# Shaping a minibinder against holo-[acyl-carrier-protein] synthase

The target is holo-[acyl-carrier-protein] synthase.

Target sequence: MILGIGTDLIEIARIARSVERYGESFLHRVYTEEEIAYCQRKKKNAAESFAARFAAKEAGAKALGTGISRGVALTEFAVTREPSGRPVLQFHGRAAEIAKAMGIARVSLSLTHTKEMAMAVVIVEGE

Starting binder sequence: MDEFERDIKELITLAAKGENPRKALDKIKESFNKYLPPKNRKFGEKYYKLMEILIKEGDEEAKKAFKSPLLILIGYLMIIVKIMRAAANQ

Predicted starting complex, target first:
């Protein structure tokens, strides 16, 4: 049964400007080390990858009903990949505690983009 | 790029611009019928009613409010089709 759904739509250029303006401090505040390494390996497509993951984190927070607030940081929502290459969303720290308390048994993530926008959707389900 | 991916990118563009809420509503309804089994189409019904009301109001506040239900429907469509395609490949 669906316990929550979150979506987010963000301009890729907004993320690109944040990286350009704030650099490593922005990246480490928002992304895990693994996410940074993955997105930077995308070279000219790095901004798209960062934007998609930013949208995924916002969508995940919305699906939990928390938003991004005191005690829940963006790094607590981590996009990793299955062996197939499929992106998945994991919760850590406070976000993980909230997810466990909600009885979440399954997390579904989907990402897509146009030239200008990145979109993410997260659905969280119980048993 | 397959037809579903094209339809999703068009919906995302309509959501981002916010200039043509009628076209967006018609397209998401069409996409639900085109890609989802009947049991999943029902998810959209309450959102369609809300979106119709917002189109009728038509002011700046209603135009801003239209985006959220549209993104929820686009997201639901993306996830269900992804699940269906994964099951078909197994």

All structures and binding effects described here are predictions, and none has been measured.

## Helix 1 and the far end of helix 4

Round 1 mutates T to W at position 13, in the binder's helix 1. If this mutation is made, binding is likely to be far poorer. T13 only grazes the target's loop residue T114, and with W13 the binder has no reliable predicted placement. The large ring may not fit beside the loop.

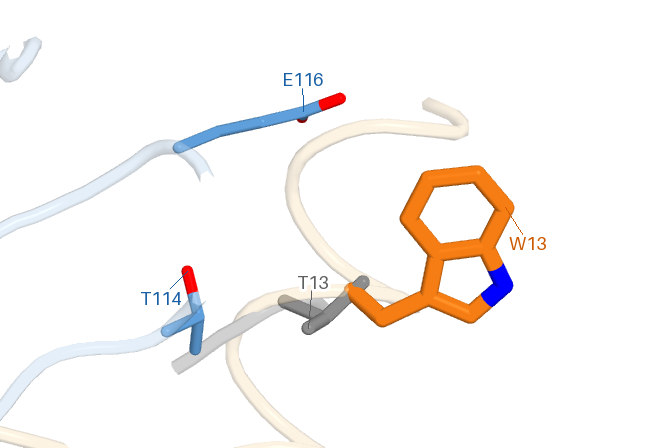
T to W at position 13, overlaid on the parent's pose, with the old side chain in gray, the new one in orange and target residues T114 and E116 in blue. In every panel, a dashed line is a polar contact in that particular model; some don't hold up in repeat predictions, and the text doesn't count them.

In round 2, the variant with K to E at position 82 shows greatly reduced predicted binding. K82, in helix 4, hydrogen bonds to the backbone of target L109 and lies against target R86, another positive residue. Reversing the charge looks attractive on paper, yet no dependable complex emerges. The starting design remains the parent sequence, on which the next mutations are made.

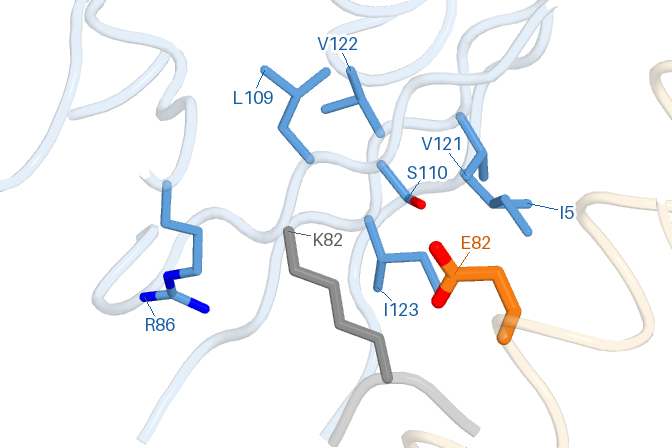
K to E at position 82, overlaid on the parent's pose near target R86, L109 and S110.

Round 3 combines I to M at position 12 with I to H at position 79. This variant's affinity probably stays level with that of the parent sequence. In helix 1, M12 keeps the contacts with target T114, M117 and M119 and also reaches L9, T112 and H113. In helix 4, I79 covers the target's strand residues S108, L109, S110, V121 and I123, whereas H79 retains only I123. Gains and losses may cancel, and neither mutation is kept.

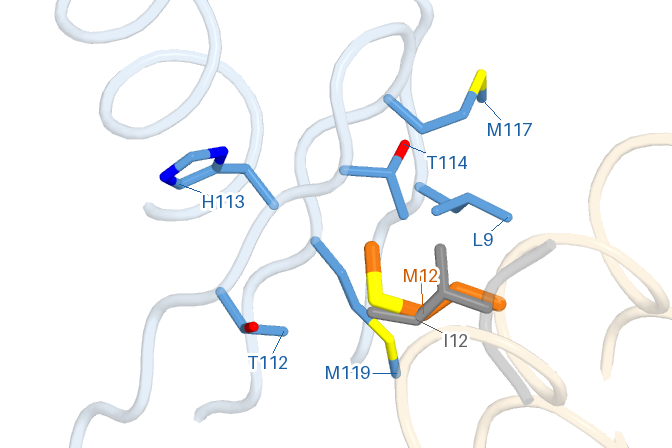
I to M at position 12, with target L9, T112, H113, T114, M117 and M119.

## In and around the hydrophobic patch

For round 4, consider I to V at position 8 with L to M at position 77, a pair predicted to improve binding. Binder position 8 just brushes target T112 before and after, and position 77 has no lasting target contact. Elsewhere, binder L71 gains a contact with target T7, so the helices may settle a little differently. Both mutations enter the parent sequence, though neither can be credited alone.

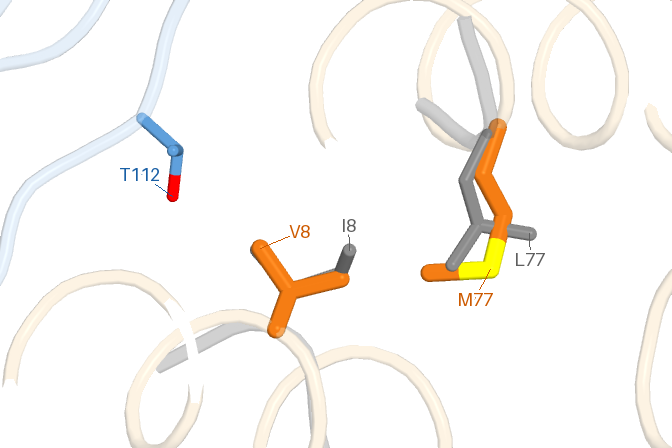
I to V at position 8 and L to M at position 77, with target T112.

Round 5 mutates I to W at position 74 and K to H at position 82. If both are made, binding is likely to be much poorer. In the parent sequence, I74 rests on target M119 and K82 bonds to the backbone of target L109. The variant cannot be placed with confidence. Tryptophan may crowd the patch, or histidine may fall short of the backbone.

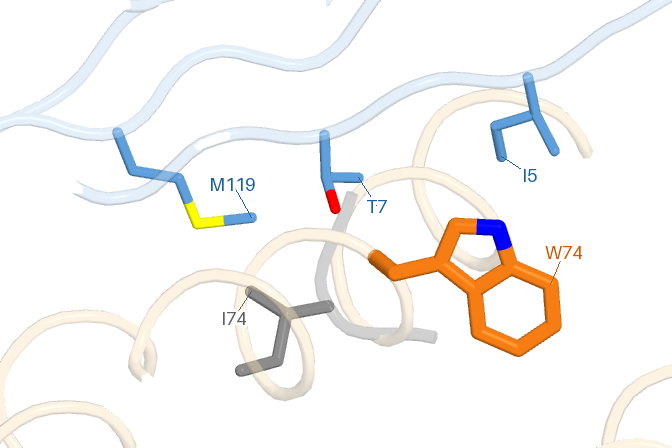
I to W at position 74, overlaid on the parent's pose near target I5, T7 and M119.

In round 6, the variant with I to L at position 12 shows sharply reduced binding in the prediction. Binder I12 now touches target T114 and M119, while L12 keeps only M119. The two side chains are the same size but branch at different carbons, which suggests that the shape needed to meet T114 matters more than hydrophobicity alone.

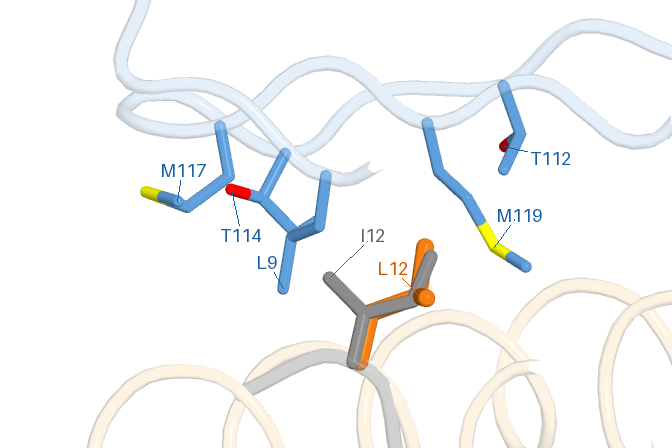
I to L at position 12, with target residues including T114 and M119.

Round 7 pairs A to W at position 15 with L to N at position 71. The variant's affinity probably sinks far below that of the parent sequence. Binder A15 sits at the edge of target L9, and binder L71 nestles against target T7, L9 and M119. No convincing complex is found for the variant. A polar amide on this largely greasy patch could be responsible, as could the added bulk at position 15.

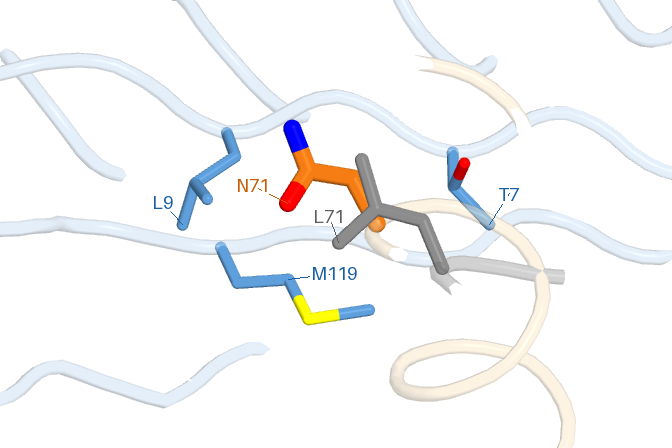
L to N at position 71, overlaid on the parent's pose near target T7, L9 and M119.

For round 8, consider A to M at position 16 with L to Y at position 71, which is expected to worsen binding greatly. Binder A16 lies against target M117, and L71 fills the patch just described. Both replacements are larger, so crowding is plausible, but the variant's placement is too uncertain to show it.

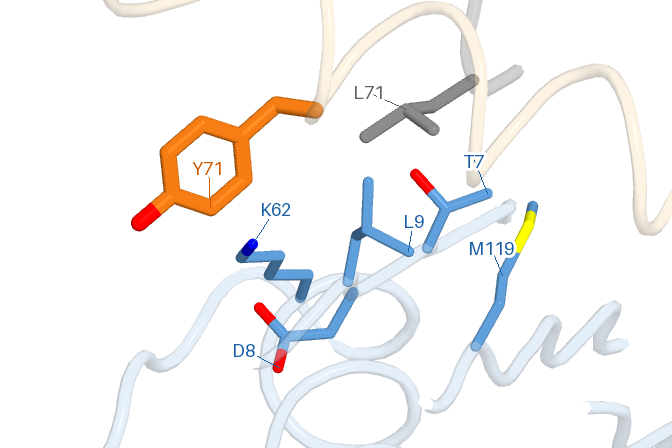
L to Y at position 71, overlaid on the parent's pose near target T7, D8, L9, K62 and M119.

## Helix 4 along the target's strands

Round 9 mutates M to E at position 78. With this mutation, binding is likely to be far poorer. M78 spreads over target S110, T112, M119 and V121, and E78 trades that packing for a hydrogen bond to T112. Nearby, binder I79 and K82 both let go of target L109, with K82 bonding to target S110 instead. The new hydrogen bonds apparently cannot repay the lost packing and the cost of taking a charge out of water.

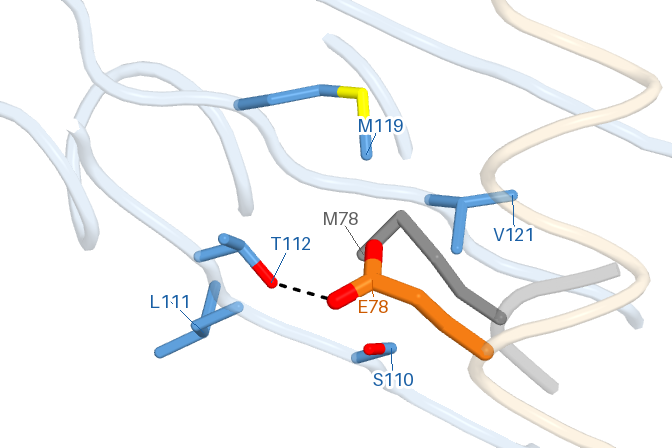
M to E at position 78, with target S110, L111, T112, M119 and V121.

In round 10, the variant with I to R at position 72 and I to V at position 79 shows much weaker computed binding. Binder I72 contacts target I5, and I79 lies across the strands bearing target S108 and I123. Arginine brings charge to a hydrophobic contact and valine shortens the reach, but without a trustworthy complex neither can be singled out.

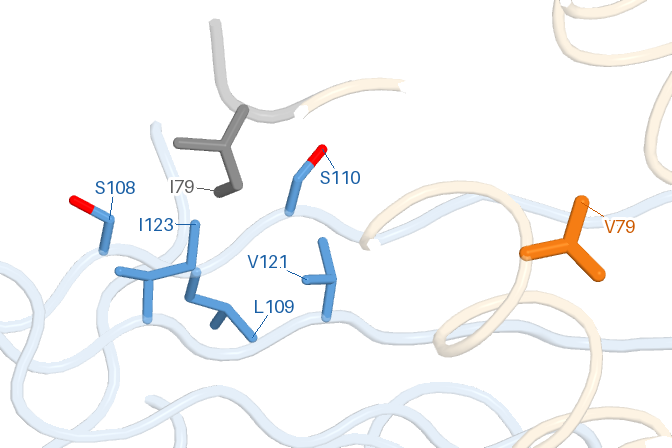
I to V at position 79, overlaid on the parent's pose near target S108, L109, S110, V121 and I123.

Round 11 combines K to R at position 67 with Y to S at position 76. This variant's affinity probably falls far below that of the parent sequence. R67 settles against target L9, which K67 only skims. Y76 lightly touches target I2, I5, V121 and I123, while S76 grazes only I5. The ring may shelter this hydrophobic surface more than its faint contacts suggest, although its effect is not isolated.

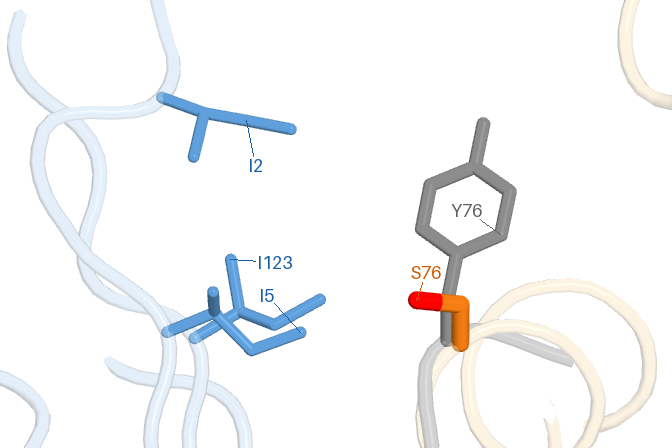
Y to S at position 76, with target I2, I5 and I123.

For round 12, consider L to M at position 71 with M to L at position 78, a swap predicted to worsen binding severely. M71 preserves the contacts with target T7, L9 and M119, but L78 hardly reaches target S110, T112 and M119. Together with round 9, this points to a need for methionine's long, flexible, nonpolar chain at position 78. The parent sequence is still the one from round 4.

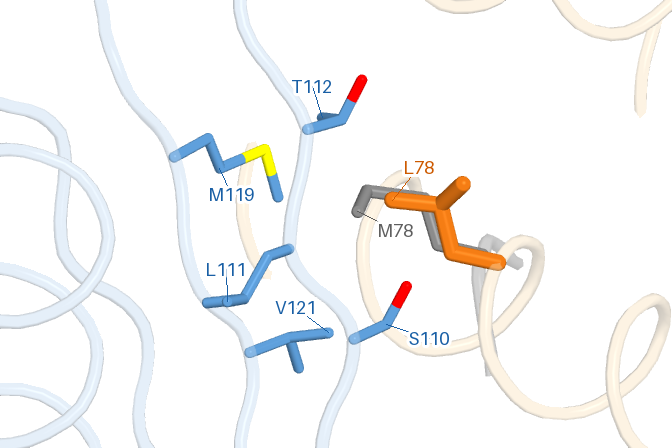
M to L at position 78, with target S110, L111, T112, M119 and V121.

## Helix 1 beside the target's T114 loop

Round 13 mutates I to V at position 12. If this mutation is made, binding is likely to be better. V12 keeps target T114 and gives up M119. Meanwhile, binder M78 gains target L111, and binder K9 stops leaning on target T114. Valine branches close to the backbone as isoleucine does, so it may hold the loop while letting helix 4 sit more snugly. V12 joins the parent sequence.

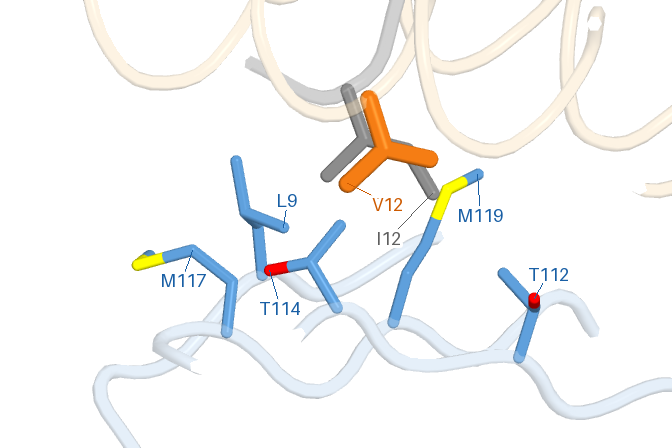
I to V at position 12, with target residues including T114 and M119.

In round 14, the variant with T to V at position 13 and I to K at position 53 shows reduced predicted binding. V13 meets target T114 more fully than T13 does, and position 53, in helix 3, makes no persistent target contact with either residue. The contacts do not explain the loss, and both mutations are dropped.

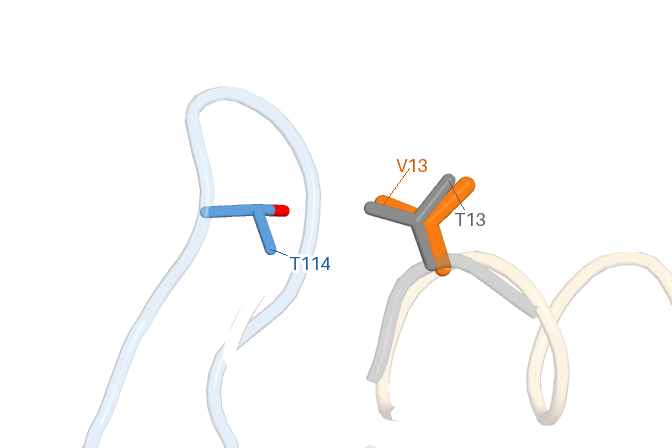
T to V at position 13, with target T114.

Round 15 pairs V to I at position 12 with K to E at position 82. The variant's affinity probably sinks far below that of the parent sequence. It undoes the favorable valine beside target T114 and removes the lysine that bonds to target L109. No reliable complex is predicted, as in round 2.

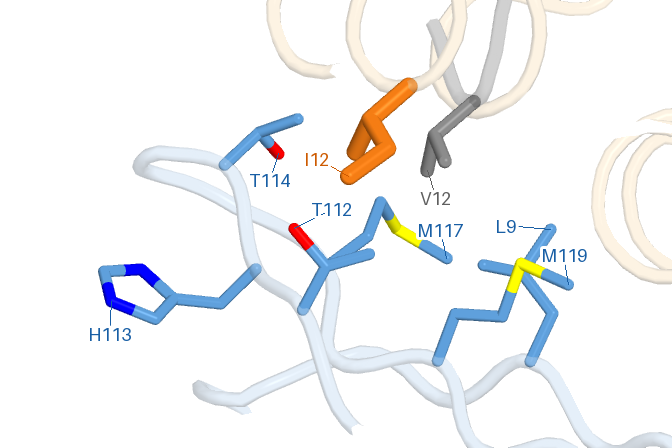
V to I at position 12, overlaid on the parent's pose near target T112, H113, T114 and M119.

## The polar edge of the strands

For round 16, consider K to E at position 82 with I to R at position 83, a pair predicted to improve binding. E82 leaves the lysine's partners, target R86 and L109, and hydrogen bonds to target S110. Where I83 has no stable contact, R83 forms a hydrogen bond to target S108 and a salt bridge with target E125, despite the positive target R106 nearby. Binder M78 loses target V121.

Both mutations are kept. Since E82 fares badly in rounds 2 and 15, arginine may compensate for it or cooperate with it, but R83 is never tested alone.

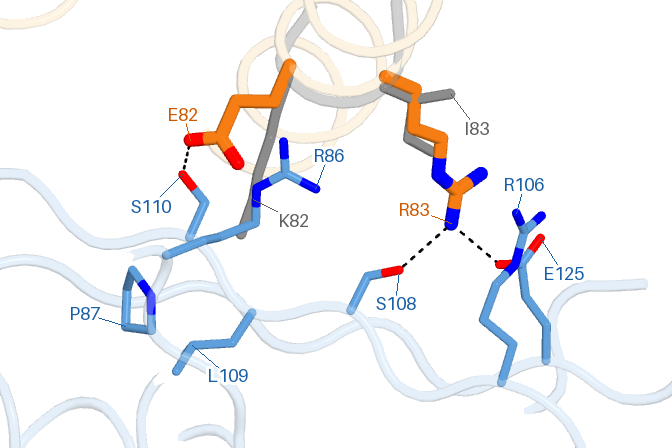
K to E at position 82 and I to R at position 83, with target residues including R86, R106, S108, S110 and E125.

## The interface as a whole

The best design is the round 16 variant, predicted to bind far better than the start. It carries I to V at positions 8 and 12, L to M at position 77, K to E at position 82 and I to R at position 83, and its interface is modelled with confidence.

Final binder sequence: MDEFERDVKELVTLAAKGENPRKALDKIKESFNKYLPPKNRKFGEKYYKLMEILIKEGDEEAKKAFKSPLLILIGYMMIIVERMRAAANQ

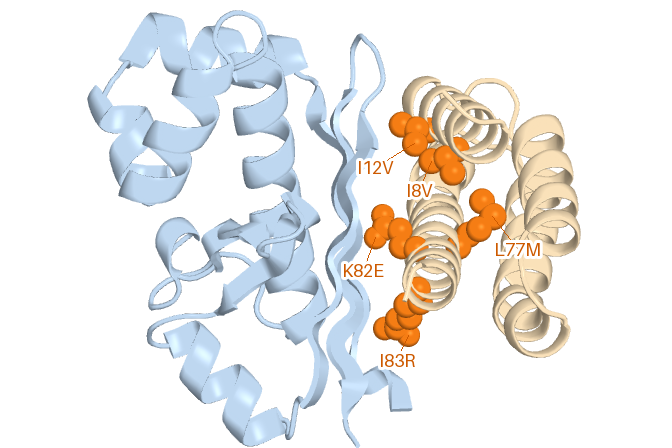
The final complex, with the target in pale blue, the binder in pale orange and the side chains that differ from the start as orange spheres.

The predictions favor a hydrophobic face on helix 4 laid across the target's strands. Binder L71 covers target T7, L9 and M119, binder I74 also meets M119, and binder I72 and F43 share target I5. Binder M78 and I79 cover the target strand from S108 to T112 and its neighbor. The case for a long nonpolar side chain is clearest at position 78, since the other helix 4 positions in this face are mutated only in pairs.

At the margins, the predictions favor a small branched residue at binder position 12 that stays against target T114, with A16 retained beside target M117. They also favor two binder pairs: V8 with M77, which seems to act indirectly, and E82 with R83, which offers polar partners to target S110, S108 and E125.

They disfavor tryptophan at binder position 13, leucine at 12, glutamate at 78, and E82 without R83 in the backgrounds tried. With less certainty, paired mutations also argue against added bulk at positions 15, 16 and 74, replacing L71, putting a charge at 72 and removing the ring at 76.